Engineer: The target is phosphinothricin N-acetyltransferase, with this sequence: MSTKENINNTISRDEILKDIKFRLADVSDTKEILDIYAPYITDTAITFEYDIPSIEEFRGRIEHISLEYPYVVCTYKDEIIGYAYAHRYGERAAFQWDVELSIYLDMNYKSLGIGKILYNKVIEILKLQNVQNIYACITSANDKSIKFHEKMGFEFIGIFKDTGYKFDKWYDITWFGMRVKDKNEKPAKVKNIKDIDFKEISAILETN

The starting minibinder is: SKTIKKLVDIFKSNPEFREQLKKYGLDNFDTSDKSELEEFVRLLSYNADVFSDEELEVLKELRRAIFRM

Modelled complex:
Amino acid sequence: MSTKENINNTISRDEILKDIKFRLADVSDTKEILDIYAPYITDTAITFEYDIPSIEEFRGRIEHISLEYPYVVCTYKDEIIGYAYAHRYGERAAFQWDVELSIYLDMNYKSLGIGKILYNKVIEILKLQNVQNIYACITSANDKSIKFHEKMGFEFIGIFKDTGYKFDKWYDITWFGMRVKDKNEKPAKVKNIKDIDFKEISAILETN
Amino acid sequence: SKTIKKLVDIFKSNPEFREQLKKYGLDNFDTSDKSELEEFVRLLSYNADVFSDEELEVLKELRRAIFRM
């Protein structure tokens, strides 16, 4: 069985971090990204999805999000080991400046600091798009993510009690937020990711 | 290296992408230059929506070839 090098614990954190790269996802990444996501569906309440979506359905999700927002993958030796993306918080026009973030790391690559770098890259692209508020929705099953968002400088907003049901129990949803623009100024028009100059996106993705 | 040039040429034939290549000075570059290839691939990913699924599978092949350089 061809397994990733970190299964043998022979690769140091510093070696991995030296060789990671970041790029925008596209639909050819569908299987690799879904392979990261699927264990979270089957084994955890970190996502409230019940069933692993089909390749075709998941492809559509990536395509839809990528047309409007950053969908970023982290690679190590040309293999995807984590991803993060933003999506619109709400449909109404008044919510156009608000997004929610999601992040998933390959379970063999957690706790290496990759999540912080991924999140920062997505956040920096969102700032160029004139996004104003960035939200994260964290299940009570995921204490590490709660601590992660606190360390990233997100502000605690509140808890929706008993909101997600999975594995025959109810989970709370903790909401965090980050305000990235001055609320006392009229917001600039929100931009689609495709309206942002490639050079600015490329510079963000290249910088570790 | 002949393989990388063939893969690059596939993407250069797309008229919409060729406009992007000209805009960013990547329409003619040395395909043995890994740094320029990486920038080409980043611009390609930025424009992924103009390519078919088959072409994006070729992009995966190009990425692998660049990694092995």

Analyst: All structures and outcomes here are computed predictions, untested by experiment.

Engineer: The starting design is our reference. What does Y46E, in the binder's third helix, do?

Analyst: It is predicted to bind far worse. Binder Tyr46 hydrogen-bonds to the backbone of target Lys194 and Ile196 and rests against Phe198 and Ile201. With glutamate, the model finds no reliable placement for the binder. A shorter, charged side chain probably cannot replace a ring that covers nonpolar surface while reaching the backbone.

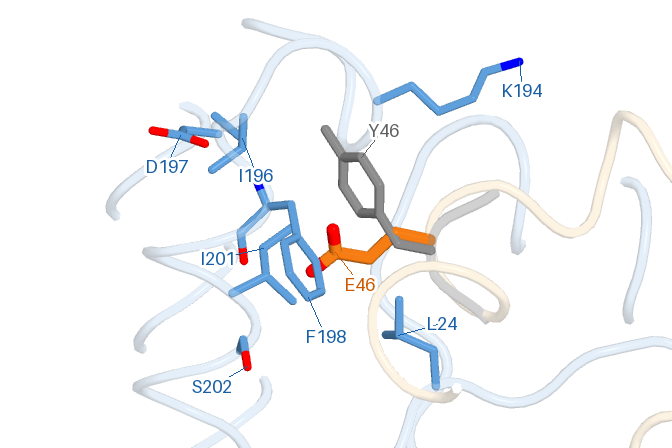
Y46E is overlaid on the reference pose, with the old side chain gray, the new one orange and target residues including Lys194, Ile196, Phe198 and Ile201 blue. The close-ups each come from a single predicted structure, whose polar contacts are dashed; some don't hold up in repeat predictions, and the text doesn't count them.

Engineer: How about Y24R, in the second helix?

Analyst: That mutant is much less likely to bind, by the model. Binder Tyr24 hydrogen-bonds to target Asp197 and lies against Phe198 and Lys199, whereas the mutant has no dependable pose. Arginine could in principle pair with the aspartate, but it likely fits poorly beside the target's phenylalanine and positively charged lysine.

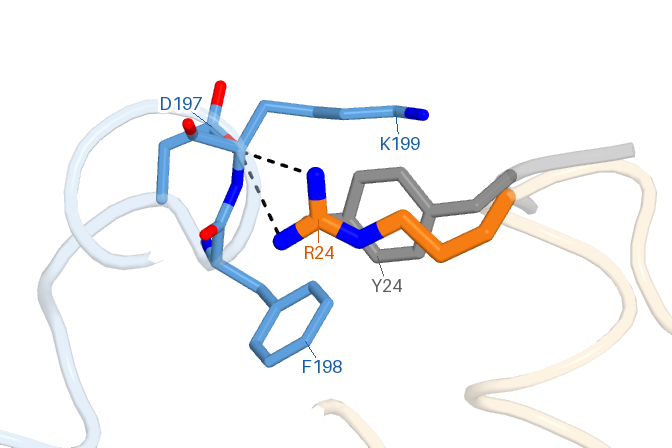
Y24R is shown with target Asp197, Phe198 and Lys199.

Engineer: What happens with A48G, in the third helix?

Analyst: It is predicted to weaken binding. Binder Ala48 only grazes target Asp26, and glycine keeps no consistent contact, although binder Ser45 and Tyr46 now meet target Leu24. Glycine's flexibility tends to destabilize helices, which may matter more here than the small contact lost.

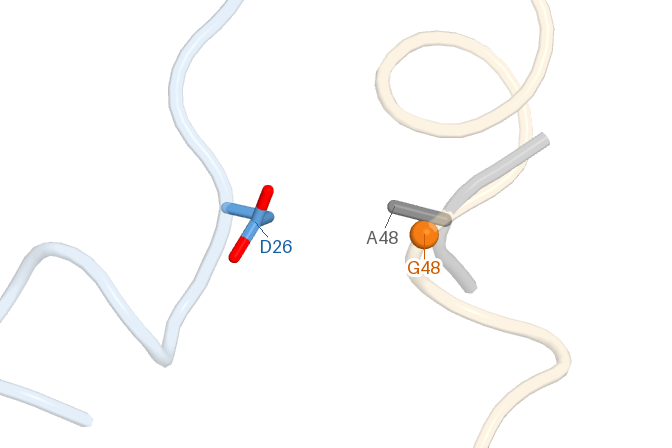
A48G appears beside target Asp26.

Engineer: And S45A, about a turn earlier?

Analyst: The change is predicted to be tolerated, with no real gain, so the reference stays. Serine and alanine both just brush target Leu24, suggesting that the serine hydroxyl contributes little.

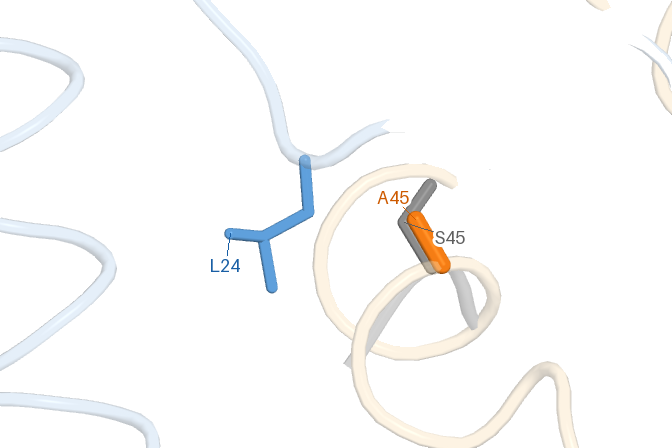
S45A is drawn with target Leu24.

Engineer: What does L59K do in the fourth helix?

Analyst: It is predicted to bind better and becomes the reference. Binder Leu59 hardly reaches target Asp26, while lysine forms a salt bridge with it, which plausibly outweighs being near the positive target Arg23.

The surroundings shift too. Binder Tyr24 settles against target Asp197, binder Ala48 meets target Asp26, and binder Arg63 pairs with target Asp78. Binder Glu39 loses its hydrogen bond to target Ser202 but escapes the like charge of Glu206, and binder Asp49 leaves target Leu67.

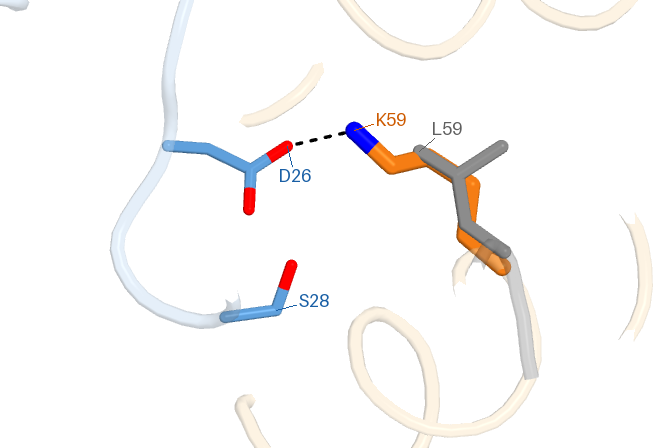
L59K is shown near target Asp26 and Ser28.

Engineer: With Lys59 carried forward, how does D49Y in the third helix fare?

Analyst: It is computed to be highly unfavorable. Binder Asp49 makes a salt bridge with target Lys194, and with tyrosine the binder's placement becomes uncertain. Losing the charge pair is a likely cause, though the ring's bulk could contribute.

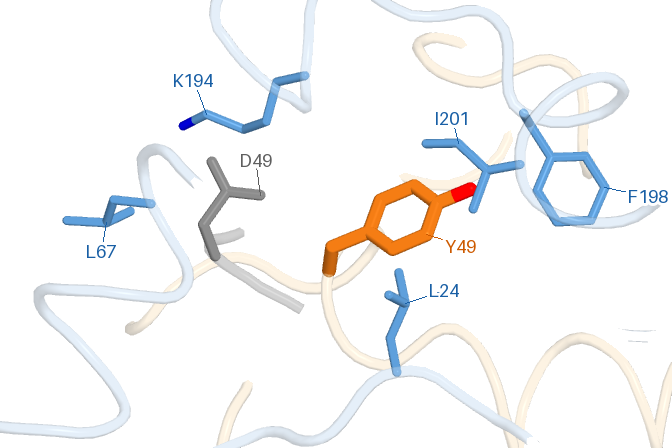
D49Y is overlaid on the reference pose among target Leu24, Leu67, Lys194, Phe198 and Ile201.

Engineer: What about L43I, in the same helix?

Analyst: Predicted binding is far worse. Binder Leu43 sits against target Phe198, and the isoleucine mutant yields no trustworthy complex. The side chains are equal in size, but isoleucine branches closer to the backbone, so it may spoil the fit against the ring or the binder's own helix packing.

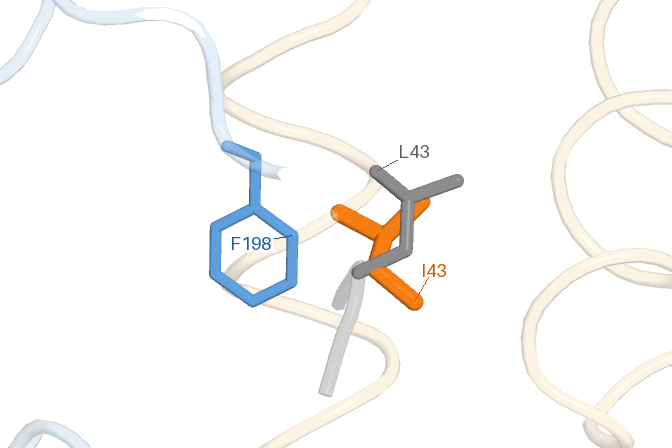
L43I appears with target Phe198.

Engineer: E38K reverses a charge in the third helix. What is the result?

Analyst: It is predicted to be very damaging. The reference has a salt bridge from binder Glu38 to target Lys21, and the mutant has no convincing bound arrangement. Placing lysine opposite lysine presumably turns attraction into repulsion.

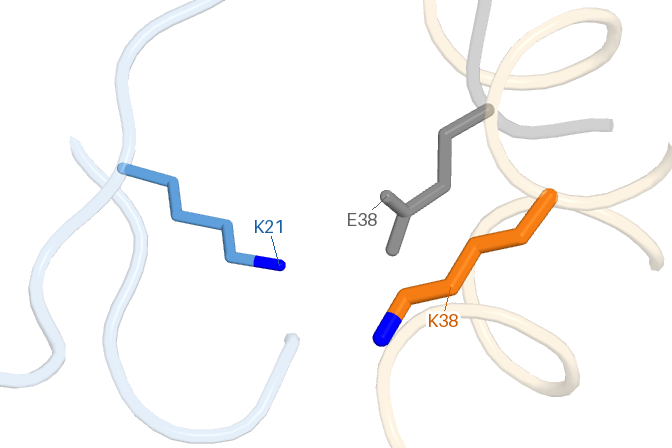
E38K is overlaid on the reference pose beside target Lys21.

Engineer: Back at binder position 49, what does D49N do?

Analyst: By the model, it makes binding much less likely. Asparagine is about the size of aspartate but cannot form the salt bridge to target Lys194, and again the binder cannot be placed reliably. Taken with the tyrosine mutant, this points to the negative charge as what the position needs.

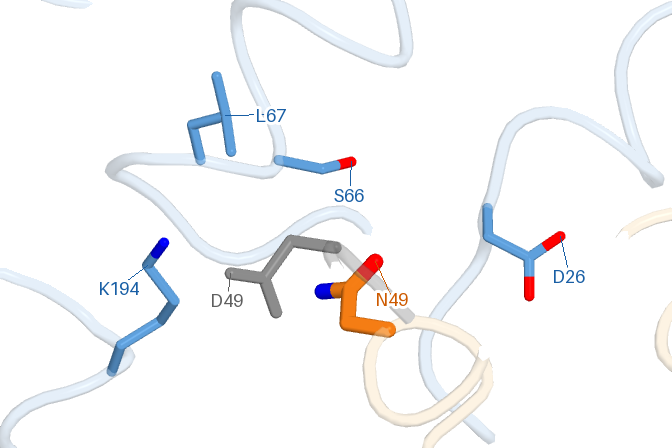
D49N is overlaid on the reference pose with target Asp26, Ser66, Leu67 and Lys194.

Engineer: And E38R?

Analyst: It is predicted to bind worse, though the drop is smaller than with lysine. The salt bridge to target Lys21 gives way to neighboring positive charges, and binder Glu39 comes close to the likewise negative target Glu206. Both changes at this position suggest that target Lys21 is best met by an acid.

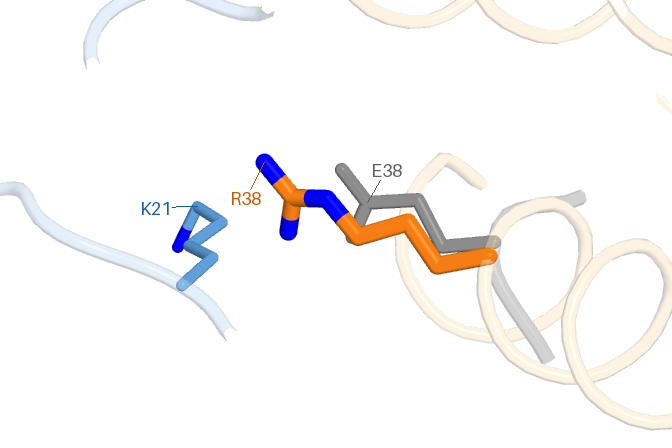
E38R is drawn next to target Lys21.

Engineer: How does E39W, one residue along, turn out?

Analyst: It is predicted to weaken binding greatly. Binder Glu39 leans on target Phe198, and with tryptophan no well-defined pose emerges. An aromatic partner can suit phenylalanine, but there may be too little room for one this large.

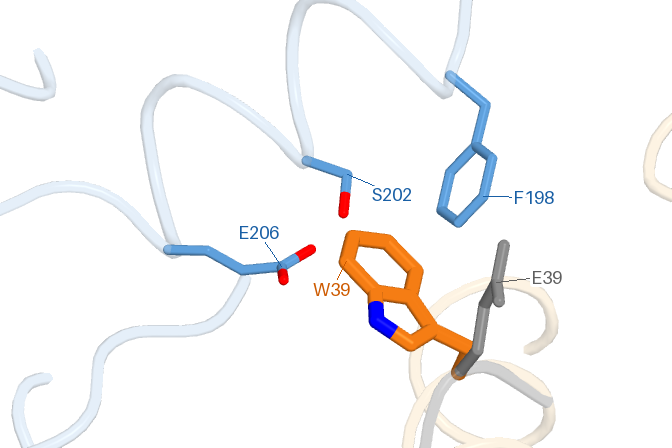
E39W is overlaid on the reference pose near target Phe198, Ser202 and Glu206.

Engineer: Returning to binder position 45, what about S45D?

Analyst: This change is computed to be favorable, and the mutant becomes the reference. Serine makes only glancing contact with target Leu24 and Asp26, while the new aspartate sits near the like charge of Asp26. Binder Lys59 is no longer close to target Arg23, and binder Arg63 loses its salt bridge to target Asp78. Less repulsion at binder Lys59 might help, but the contacts do not really explain the gain.

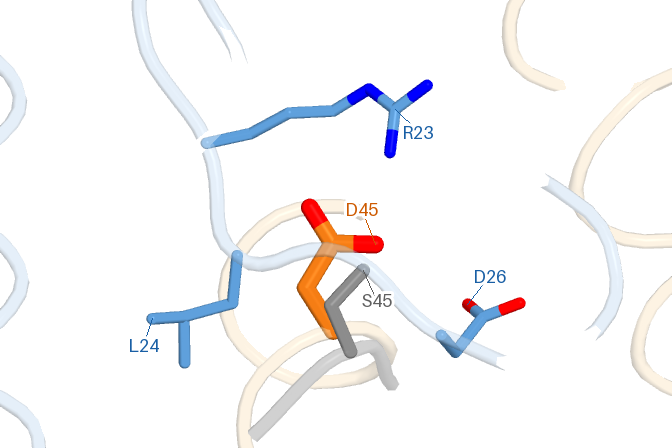
S45D is shown with target Arg23, Leu24 and Asp26.

Engineer: The reference now carries Asp45 and Lys59. What does R42Q, in the third helix, do?

Analyst: Predicted binding is about the same, and the change is not kept. Binder Arg42 lies along target Phe198 and Glu206, hydrogen-bonding to Ser202 and forming a salt bridge with Glu206. Glutamine keeps those partners, with a hydrogen bond replacing the salt bridge, so the positive charge seems dispensable.

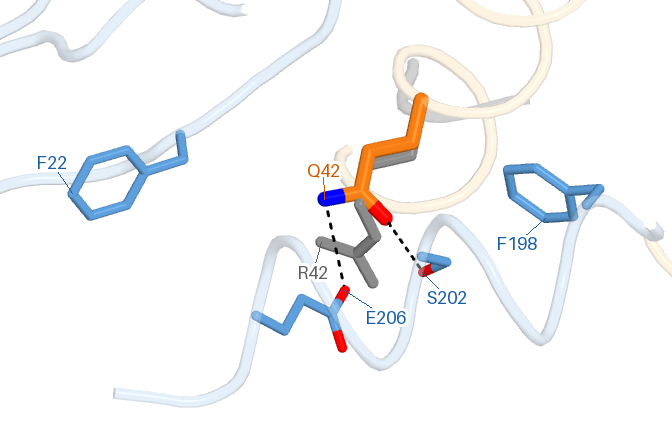
R42Q appears among target Phe22, Phe198, Ser202 and Glu206.

Engineer: What about L56V, in the fourth helix?

Analyst: The mutant is less likely to bind, by the model. Binder Leu56 rests on target Asp26, whereas valine touches Ser28 instead. Binder Lys60 loses its hydrogen bond to the backbone of target Ser28, and binder Tyr46 and Ala48 come away from target Asp197 and Asp26, respectively. The shorter, branched side chain may alter how the helices sit on the target.

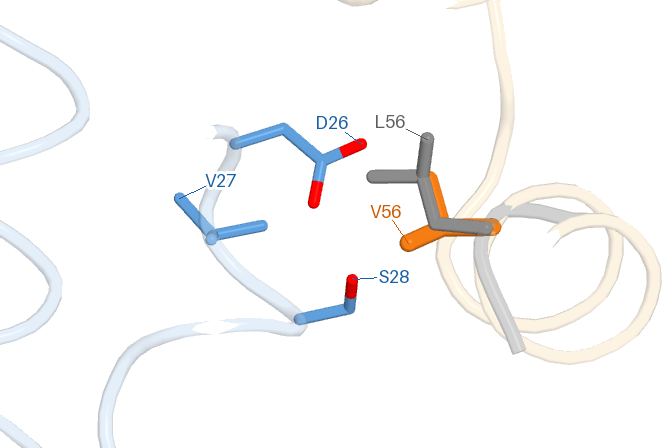
L56V is drawn with target Asp26, Val27 and Ser28.

Engineer: How does R42W compare with the reference?

Analyst: It is predicted to bind far worse. Tryptophan spreads across target Arg23, Phe198, Ser202, Leu205 and Glu206, trading arginine's salt bridge to Glu206 for a hydrogen bond. Other binder residues pick up contacts with target Ile196, Leu67 and Ser28.

However, binder Tyr24 loses its hydrogen bond to target Asp197 and its contact with Lys199, and binder Glu38 parts from target Lys21. The bulky ring probably gains local contact by displacing interactions that matter more.

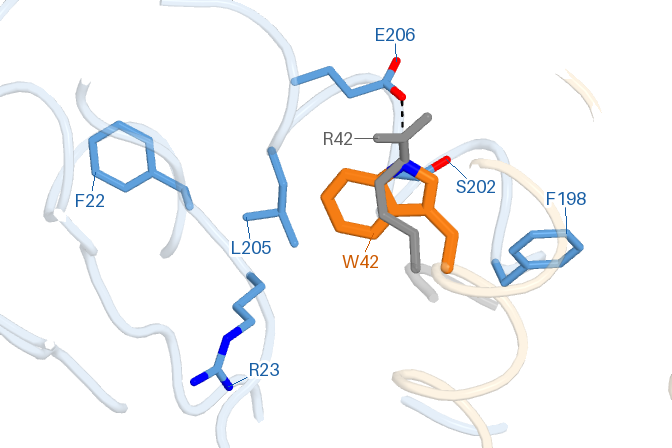
R42W is shown among target Arg23, Phe198, Ser202, Leu205 and Glu206.

Engineer: And E57Q, in the fourth helix?

Analyst: It is computed to be neutral, leaving the reference in place. Glutamate and glutamine each only skim target Ser28, so the charge at this peripheral position appears to matter little.

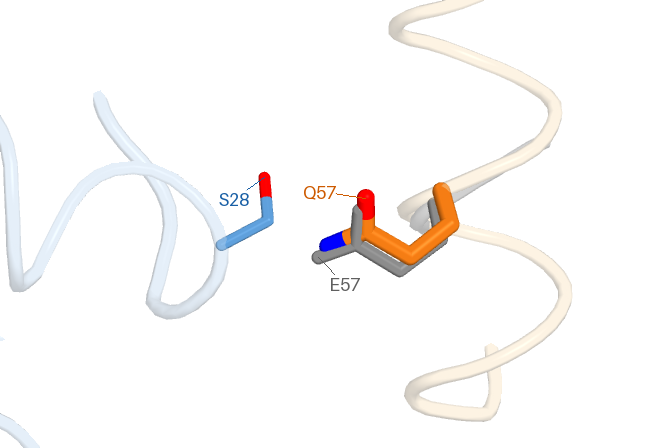
E57Q appears beside target Ser28.

Engineer: What does R42K do?

Analyst: It is predicted to be tolerated without improving on arginine, which stays. Lysine retains the contact with target Phe198 and the salt bridge to Glu206 but drops the hydrogen bond to Ser202, while binder Glu39 nears the like charge of target Glu206. Across the mutants at this position, a flexible polar side chain seems more important than any particular bond.

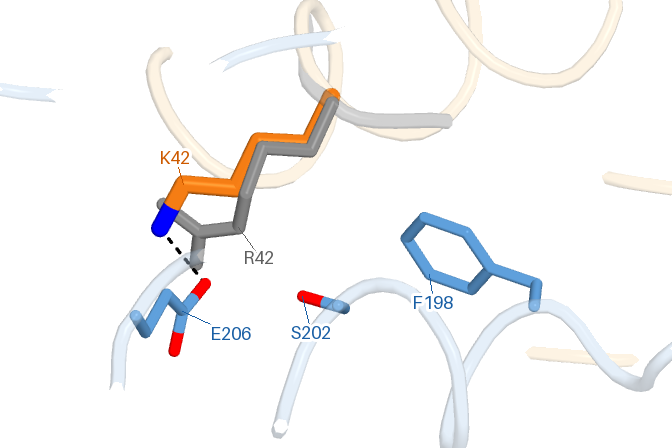
R42K is drawn with target Phe198, Ser202 and Glu206.

Engineer: Which design is best overall?

Analyst: The one carrying L59K and S45D. It is predicted to bind far better than the starting design, and its interface is modelled with confidence. Its sequence is: SKTIKKLVDIFKSNPEFREQLKKYGLDNFDTSDKSELEEFVRLLDYNADVFSDEELEVKKELRRAIFRM

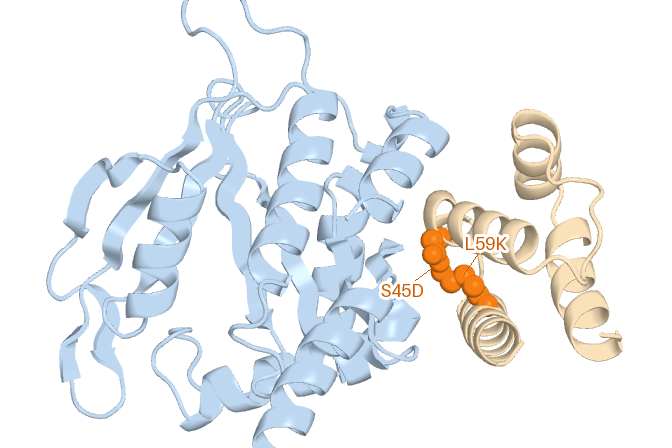
The whole final complex shows the target in pale blue and the binder in pale orange, with the S45D and L59K side chains as orange spheres.

Engineer: What does this target want from a binder?

Analyst: The predictions favor a close fit around target Phe198. Binder Tyr24 and Tyr46 supply rings that also hydrogen-bond, Leu43 supplies a particular nonpolar shape, and Glu39 lies alongside, pairing with target Lys199 in the final design. Binder position 42 suits a long, flexible polar residue, whether arginine, lysine or glutamine.

Around that patch, they favor complementary charges, with acids at binder positions 38 and 49 facing target Lys21 and Lys194, and lysine at binder position 59 facing target Asp26. Near that same aspartate, the binder does best with Leu56, Ala48 and, for reasons that remain unclear, Asp45.

The predictions argue against swapping the binder's interface tyrosines for charged residues, making position 38 positive or neutralizing position 49. They also disfavor tryptophan at 39 or 42, glycine at 48, and side chains that branch near the backbone in place of the leucines at 43 and 56.